# Editing a nanobody against a GGDEF domain-containing protein

The starting design is a nanobody modelled with all three binding loops, CDR1, CDR2 and CDR3, against strands and neighbouring helices of a GGDEF domain-containing protein from Halarsenatibacter silvermanii. All structures and binding outcomes here are computed predictions, not laboratory measurements.

Target sequence: MADIGKDIETSAEKSTEKLNKSGKDKLKTALSMEINRSMRADLSFTLMKIYLPQNLEQEEMRSVKDNITGKIRSIDQIYFLAENIYAFLLPLTDLEGSEVFLDKMKTIVEDNTSLEKESVEREFIIFPQDVVEEDNASPQKQSEYREKMIENIDLE

Starting nanobody: QVQLQESGGGLVQPGGSLRLSCIASGRTFTLNRMGWFRQVPGKERTFVSGIRLGIGKTYYVNSVKGRFTISRDRAKNTVYLQMNSLKPEDTAVYYCAAGRGRSSPDYWGQGTQVTVSS

The predicted pose of the binder on its target:
Amino acid sequence: MADIGKDIETSAEKSTEKLNKSGKDKLKTALSMEINRSMRADLSFTLMKIYLPQNLEQEEMRSVKDNITGKIRSIDQIYFLAENIYAFLLPLTDLEGSEVFLDKMKTIVEDNTSLEKESVEREFIIFPQDVVEEDNASPQKQSEYREKMIENIDLE
Amino acid sequence: QVQLQESGGGLVQPGGSLRLSCIASGRTFTLNRMGWFRQVPGKERTFVSGIRLGIGKTYYVNSVKGRFTISRDRAKNTVYLQMNSLKPEDTAVYYCAAGRGRSSPDYWGQGTQVTVSS
Repeated sequence: MADIGKDIETSAEKSTEKLNKSGKDKLKTALSMEINRSMRADLSFTLMKIYLPQNLEQEEMRSVKDNITGKIRSIDQIYFLAENIYAFLLPLTDLEGSEVFLDKMKTIVEDNTSLEKESVEREFIIFPQDVVEEDNASPQKQSEYREKMIENIDLE
Repeated sequence: QVQLQESGGGLVQPGGSLRLSCIASGRTFTLNRMGWFRQVPGKERTFVSGIRLGIGKTYYVNSVKGRFTISRDRAKNTVYLQMNSLKPEDTAVYYCAAGRGRSSPDYWGQGTQVTVSS
């Protein structure tokens, strides 16, 4: 893309960046809290990103967003990282729970768009399974675990 | 419970090309990343190239940049490594690898031999 040649695109990009940065910052704070809670309780949680194709109509995108938001558990958190990229912080969710959640999201997308379930891409990371290499998580390493989760799922 | 199956290895002259393929099957929803490692007898496996399945971002070790290209076919759960301008030092067993994290792949293929020799 040309850098400054299109003022309207530049303004929209800046607005999107501010919203994405705010959502990312809130997610990172929530991630720290959930790591701490999960370590103390010896529980798992999942951080999942879901990617939708960028060629969806705006109304379809809105319908998917509204339906997803209305159907997650009260303990789940959703963050909008970009127009087509959602992040989820899923307490009490291991590998099997992640599969169930993903299928639910794919079904919502299929039901509210012309897309097939296979059009939904995802990345996810599970605490502690994917970031703690030792037998037990160490409270002194909380920042290290958080950074591993951020790196593994590209939250910057 | 993911299986990886490689194909496309063989013997080629220096300057030649090969395309490796890796098909993933089973519980592929568990994979964030796929990629290629290579191993010369007596040495450890070393990273060659990788791809983030969700967004298509690609990674290469410096020695193969500009010569190798990794790509994906999402519908077929397949990753390709196009290897151009092959050199004798590219001779190795190439392994497909996959997992969720950046390091320590969770799954490995059986390996496919690539030999670059005049």

Residues are numbered sequentially along each chain, not by an antibody scheme. The nanobody's CDR1 lies along the target strand that runs through Arg122 and Phe124, while arginines in all three loops and the framework pair with the target's acidic side chains.

Each round edits the working design, meaning the best nanobody so far, and is compared with it.

## Round 1: leucine in place of Arg52

Problem: What happens when this CDR2 side chain becomes hydrophobic?

Solution: Computed binding goes down sharply, and the edit is dropped. Arg52 forms salt bridges with the target's Glu123 and Asp154, despite the like charge of target Lys49 nearby. With leucine, no reliable pose emerges, plausibly because it offers those acids no partner.

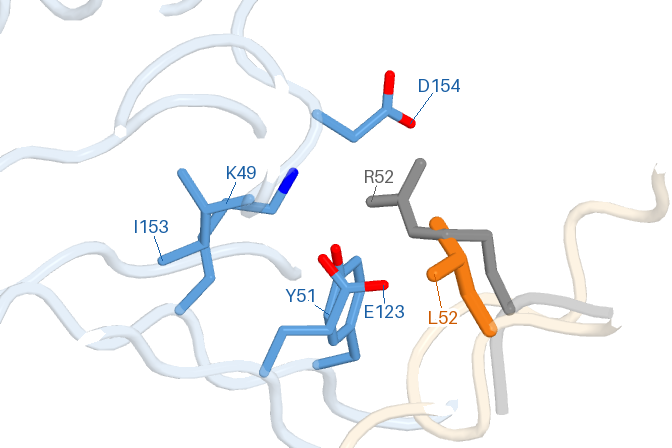
Leucine in place of Arg52 near target Lys49, Glu123 and Asp154, with the old side chain gray, the new one orange and target residues blue. Throughout, dashed lines are the polar contacts of just the one model drawn; the text goes by what most predictions agree on, which may be fewer bonds.

## Round 2: methionine in place of Thr30, tyrosine in place of Asn32, glutamine in place of Arg52 and of Gly101

Problem: How do edits across all three loops fare?

Solution: The variant is far less likely to bind, by the model, and is set aside. Before the edits, Thr30 rests on target Leu95, Asn32 hydrogen-bonds to the backbone of target Phe124, Arg52 holds its salt bridges and Gly101 grazes target Asn152. Afterwards the placement is uncertain, and no single edit can be blamed.

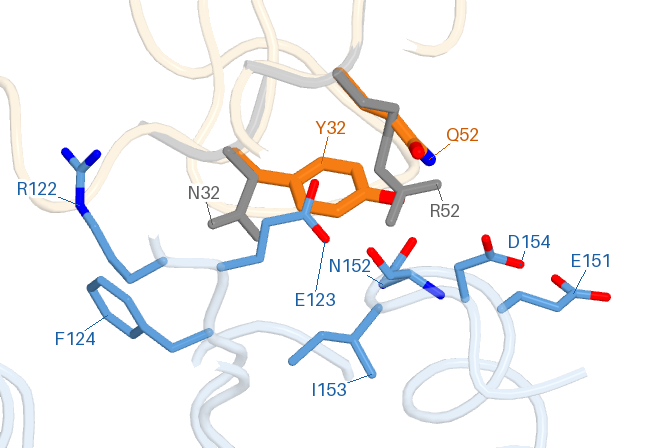
Tyrosine in place of Asn32 and glutamine in place of Arg52, laid onto the earlier pose near target Glu123, Phe124 and Asp154.

## Round 3: leucine in place of Asn32

Problem: Can a nonpolar residue of similar size serve at this CDR1 position?

Solution: Computed binding goes down steeply, so asparagine stays. Asn32 lies against target Glu123 while bonding to the target's Phe124 backbone. Leucine's side chain cannot make hydrogen bonds, which may be why the model finds no convincing pose.

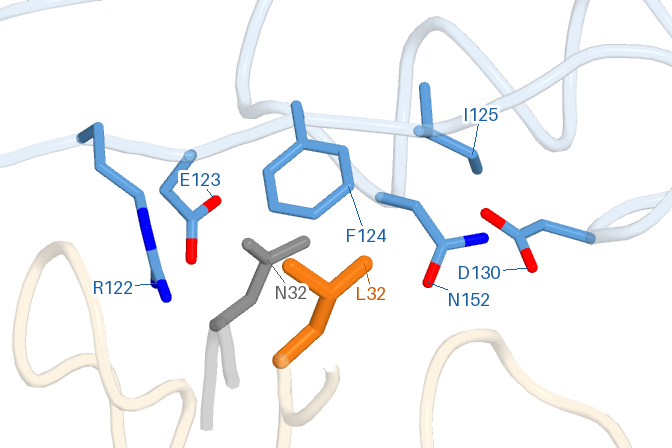
Leucine in place of Asn32, near target Glu123 and Phe124.

## Round 4: valine in place of Thr28

Problem: What does removing this CDR1 hydroxyl do?

Solution: Computed binding holds about level, and the working design stands. Both residues hydrogen-bond to target Arg122 through their backbone, so the side chain probably matters little. The nanobody's Arg27 loses its salt bridge to target Glu96 without evident cost.

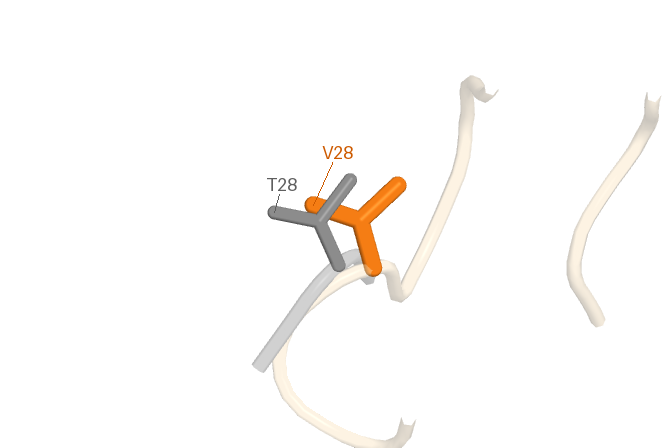
Valine in place of Thr28, with no target residue close enough to draw.

## Round 5: methionine in place of Arg52

Problem: How does a long, uncharged side chain do in CDR2?

Solution: Computed binding goes down, and arginine is retained. Methionine lies against the target's Glu123, Ile153 and Asp154 but cannot form salt bridges. The pose shifts, with nanobody Lys57 picking up Asp154 and Arg27 releasing target Glu96. Packing apparently replaces the charge only in part.

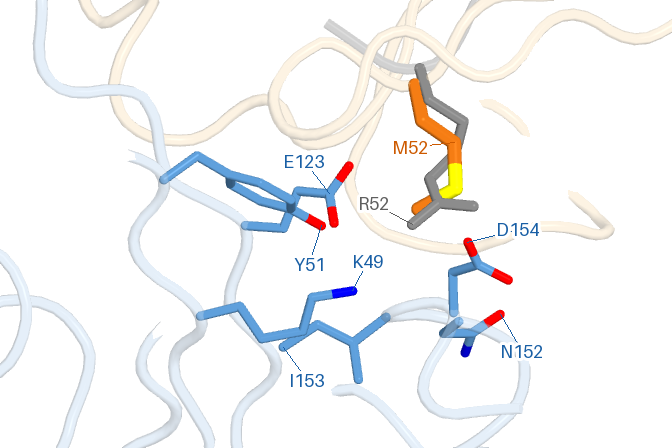
Methionine in place of Arg52, near target Glu123, Ile153 and Asp154.

## Round 6: glycine in place of Arg27, histidine in place of Asn32, isoleucine in place of Arg33, tyrosine in place of Arg102

Problem: What follows from editing CDR1 and CDR3 together?

Solution: By the model, the nanobody is much less likely to bind, and the edits are discarded. They remove arginines that reach the target's Glu96 and Glu99 (Arg27), Asn152 (Arg33), and Glu151 and Asn152 (Arg102). The loss of Asn32 could also account for the drop, but no dependable pose remains to show the cause.

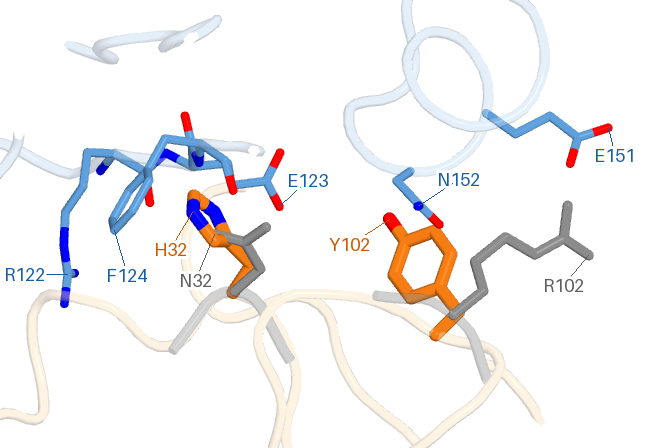
Tyrosine in place of Arg102 and histidine in place of Asn32, laid onto the earlier pose near target Phe124, Glu151 and Asn152.

## Round 7: leucine in place of Arg102

Problem: How much does this CDR3 charge matter?

Solution: Computed binding is essentially unchanged, and the edit is not adopted. Arg102 pairs with target Glu151 and bonds through its backbone to target Asn152, whereas leucine makes no lasting contact. In the shifted pose, nanobody Arg52 bonds to target Tyr51 and nanobody Arg72 pairs with target Glu121, perhaps compensating.

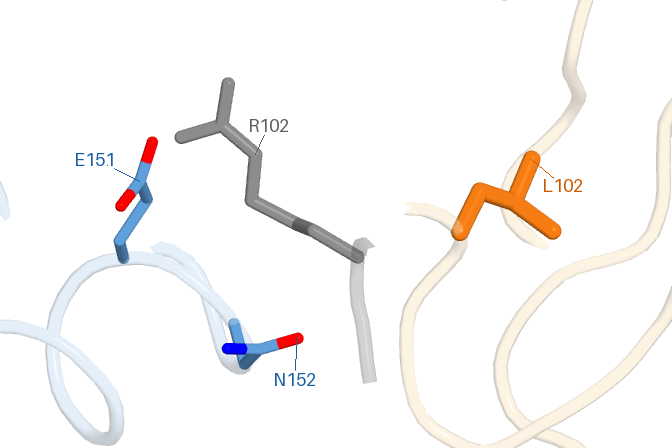
Leucine in place of Arg102, near target Glu151 and Asn152.

## Round 8: histidine in place of Thr30

Problem: What does a ring do at this CDR1 position?

Solution: The variant is about as likely to bind, by the model, so threonine remains. Histidine keeps the contact with target Leu95 and also reaches target Phe124. There seems to be room for the ring, but little reward.

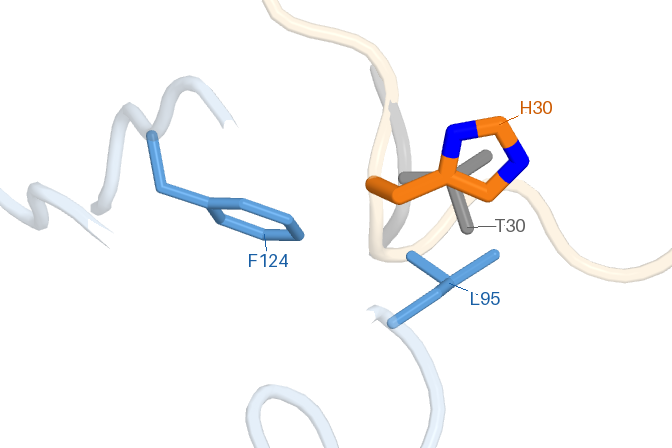
Histidine in place of Thr30, near target Leu95 and Phe124.

## Round 9: alanine in place of Phe29, lysine in place of Arg100

Problem: How do smaller side chains in CDR1 and CDR3 fare?

Solution: Computed binding goes far down, and neither edit is kept. Phe29 covers the target's Leu95, Glu99 and Phe124, while Arg100 lies on Phe124 and pairs with target Asp130. The variant has no trustworthy pose. Alanine likely leaves a hydrophobic patch bare, though lysine may share the blame.

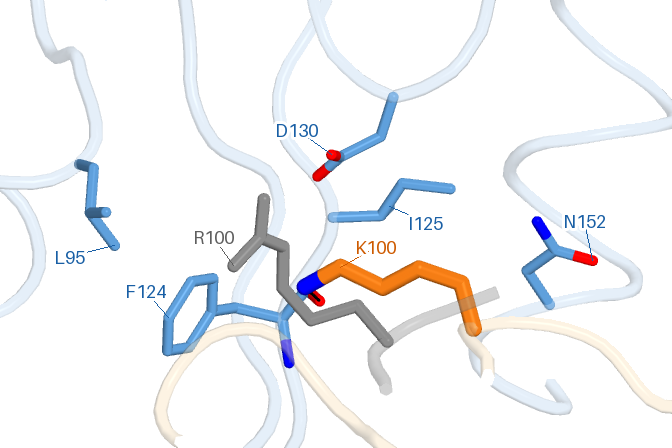
Lysine in place of Arg100, near target Phe124 and Asp130.

## Round 10: lysine in place of Arg52

Problem: Are the two positive side chains interchangeable in CDR2?

Solution: The lysine variant is less likely to bind, by the model, and is dropped. It keeps the salt bridges to target Glu123 and Asp154, though the pose moves. The contacts do not explain the loss, but arginine's broader charged tip may span the acids better.

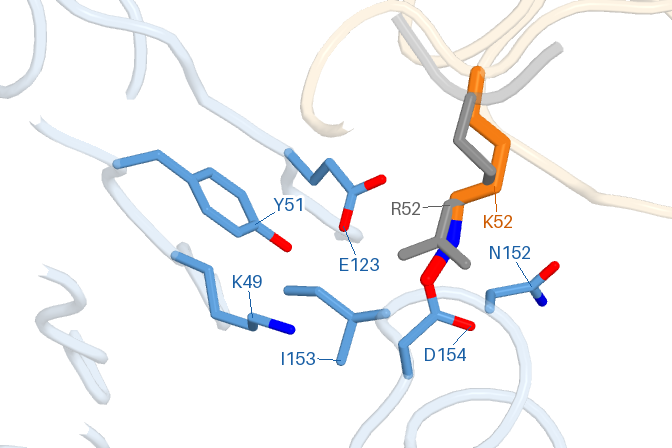
Lysine in place of Arg52, near target Glu123 and Asp154.

## Round 11: proline in place of Thr30, histidine in place of Leu31

Problem: What comes of these adjacent CDR1 edits?

Solution: Computed binding goes down heavily, leaving the working design as it is. Pro30 only brushes target Leu95. His31 gains a backbone hydrogen bond to target Arg122, which leucine merely grazes, but the pose shifts. Nanobody Thr28 loses its own bond to Arg122, Phe29 leaves Leu95, and Arg27 releases target Glu96. Proline's rigid backbone may distort the loop, although it is not tested alone.

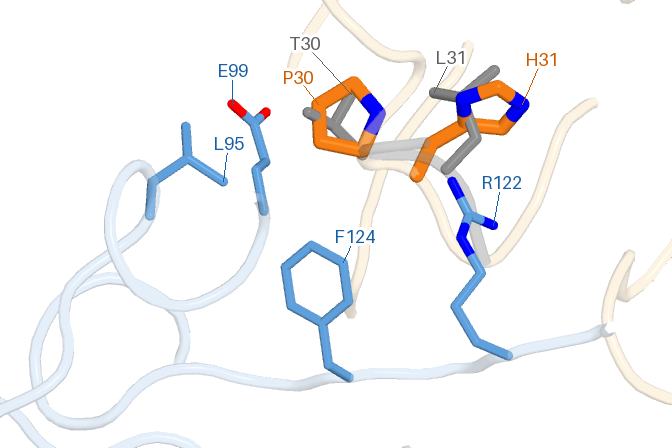
Proline in place of Thr30 and histidine in place of Leu31, near target Leu95, Arg122 and Phe124.

## Round 12: glutamine in place of Arg33, valine in place of Gly101

Problem: How does this pairing of CDR1 and CDR3 edits fare?

Solution: Computed binding goes up, and both edits enter the working design. Gln33 gives up arginine's hydrogen bond to the target's Asn152 backbone and makes no stable contact. Val101 rests against target Asp130, adding surface that glycine lacks, and nanobody Arg72 pairs with target Glu121. The gain cannot be assigned to either edit.

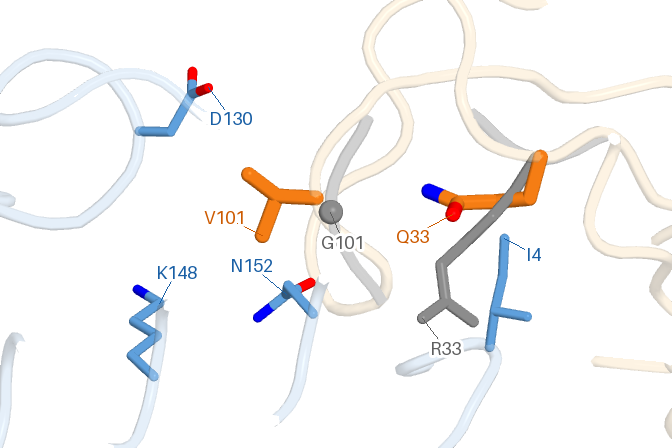
Valine in place of Gly101 and glutamine in place of Arg33 near target Asp130 and Asn152, with the old binder laid onto the new pose.

## Round 13: proline in place of Ile55

Problem: What does a rigid residue do in CDR2?

Solution: The nanobody is more likely to bind, by the model, and proline is carried forward. It keeps isoleucine's contact with target Tyr51 and adds target Glu123. Its compact ring may fit more closely or steady the loop.

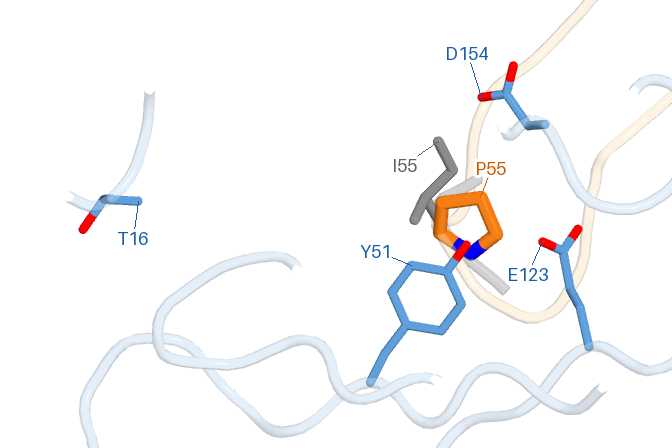
Proline in place of Ile55, near target Tyr51 and Glu123.

## Round 14: tryptophan in place of Phe29, tyrosine in place of Gln33, valine in place of Gly54, threonine in place of Pro55

Problem: What results from reshaping CDR1 and CDR2 together?

Solution: Computed binding goes up, and this becomes the working design. Trp29 keeps phenylalanine's contacts and extends to target Leu102. Tyr33 lies on target Asn152 and bonds to its backbone. Val54 presses on the target's Tyr51, Glu121 and Glu123, which glycine only skims, while Thr55 retains just Tyr51.

Elsewhere, nanobody Val101 reaches Asn152 and Arg102 forms a salt bridge with target Glu151, but Thr28 lets go of target Arg122 and Thr30 of target Leu95. Fuller packing plausibly outweighs the losses, though the credit belongs to the set.

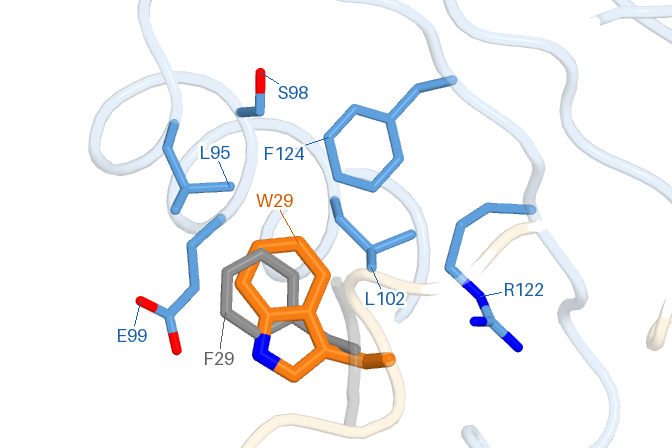
Tryptophan in place of Phe29, near target Leu95, Glu99, Leu102 and Phe124.

## Round 15: isoleucine in place of Leu31, lysine in place of Arg52, leucine in place of Arg100, methionine in place of Val101

Problem: How does the working design take these edits to all three loops?

Solution: Computed binding goes down a long way, and none is kept. Ile31, like leucine, hardly meets target Arg122. Lys52 keeps the salt bridges but trades arginine's bond to target Tyr51 for one to target Asn152. Leu100 still lies on target Phe124 and Asp130, without the salt bridge. Met101 adds target Ile125, while nanobody Trp29 slips off target Leu95. The replaced arginines are plausible, unproven causes.

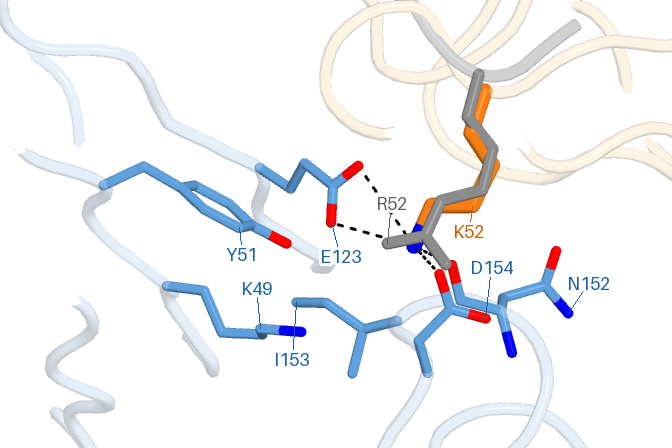
Lysine in place of Arg52, near target Tyr51, Glu123, Asn152 and Asp154.

## Round 16: aspartate in place of Tyr33, phenylalanine in place of Arg100

Problem: What do an acid in CDR1 and a ring in CDR3 bring?

Solution: By the model, this variant is far less likely to bind, and it is dropped. Asp33 loses tyrosine's hold on target Asn152. Phe100 lies against the target's Ile125, Asp130 and Asn152, leaving Phe124 and forfeiting the salt bridge. CDR3 gains hydrogen bonds elsewhere, but nanobody Trp29 comes away from the target's Leu95, Glu99 and Leu102. Both edits add net negative charge, which probably suits this acidic surface poorly.

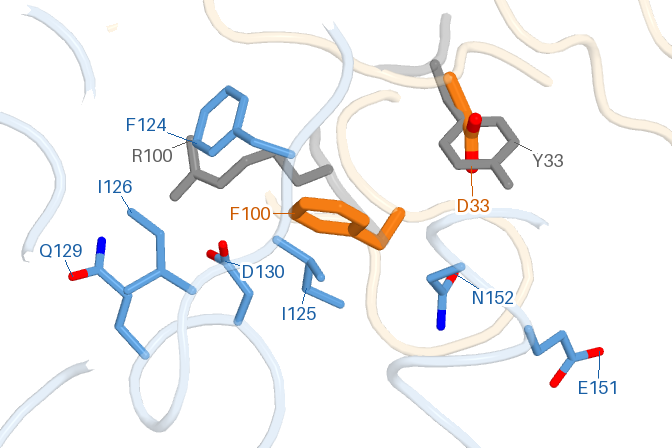
Phenylalanine in place of Arg100 and aspartate in place of Tyr33, near target Ile125, Asp130 and Asn152.

## Round 17: serine in place of Asn32

Problem: Can a shorter polar residue serve here in CDR1?

Solution: Computed binding goes down, so asparagine stays. Serine bonds to target Arg122 instead of the target's Phe124 backbone. Nanobody Arg52 and Val101 gain contacts, but Trp29 loses target Leu95 and Glu99, and Arg27 also loses Glu99. Asparagine's reach and polarity appear to keep CDR1 seated.

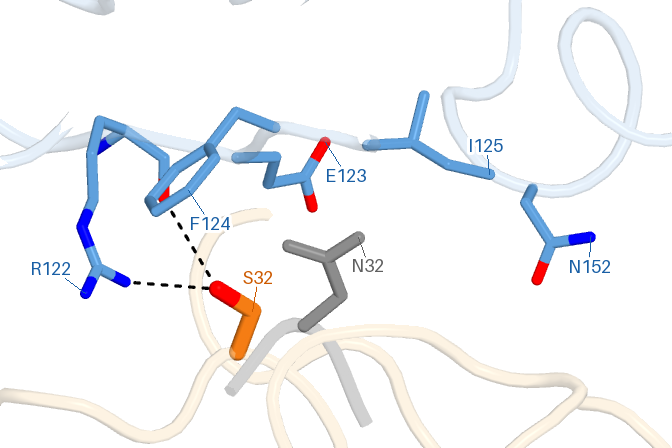
Serine in place of Asn32, near target Arg122 and Phe124.

## The final design

The best design comes from round 14. It is far more likely to bind than the start, by the model, and its interface is confidently predicted. It differs from the start at Trp29, Tyr33, Val54, Thr55 and Val101.

Final nanobody: QVQLQESGGGLVQPGGSLRLSCIASGRTWTLNYMGWFRQVPGKERTFVSGIRLVTGKTYYVNSVKGRFTISRDRAKNTVYLQMNSLKPEDTAVYYCAAGRVRSSPDYWGQGTQVTVSS

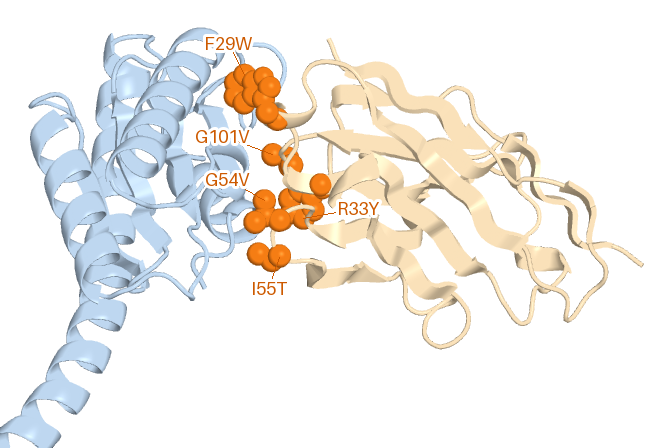
The final complex, with the target pale blue, the binder pale orange and side chains that differ from the start as orange spheres.

## What this target wants

The predictions most clearly favor nanobody Asn32, bonded to the target's Phe124 backbone, and nanobody Arg52, spanning target Glu123 and Asp154. Every single replacement tried at either position lowers computed binding, even serine at 32 and lysine at 52.

On evidence from combined edits, they also favor a large aromatic at nanobody position 29, over the target's Leu95, Leu102 and Phe124, and arginine at 100, facing target Asp130. Tyrosine at 33 and valines at 54 and 101 add packing in the best design. At 55, proline helps on its own, and threonine also rests on target Tyr51.

Positions 28, 30 and 102 each tolerate a substitution with little predicted change. The predictions argue against hydrophobic replacements for Asn32 or Arg52 and, less certainly, against alanine at 29, proline at 30 or an acid at 33. New contacts elsewhere do not rescue the variants that pull position 29 off target Leu95.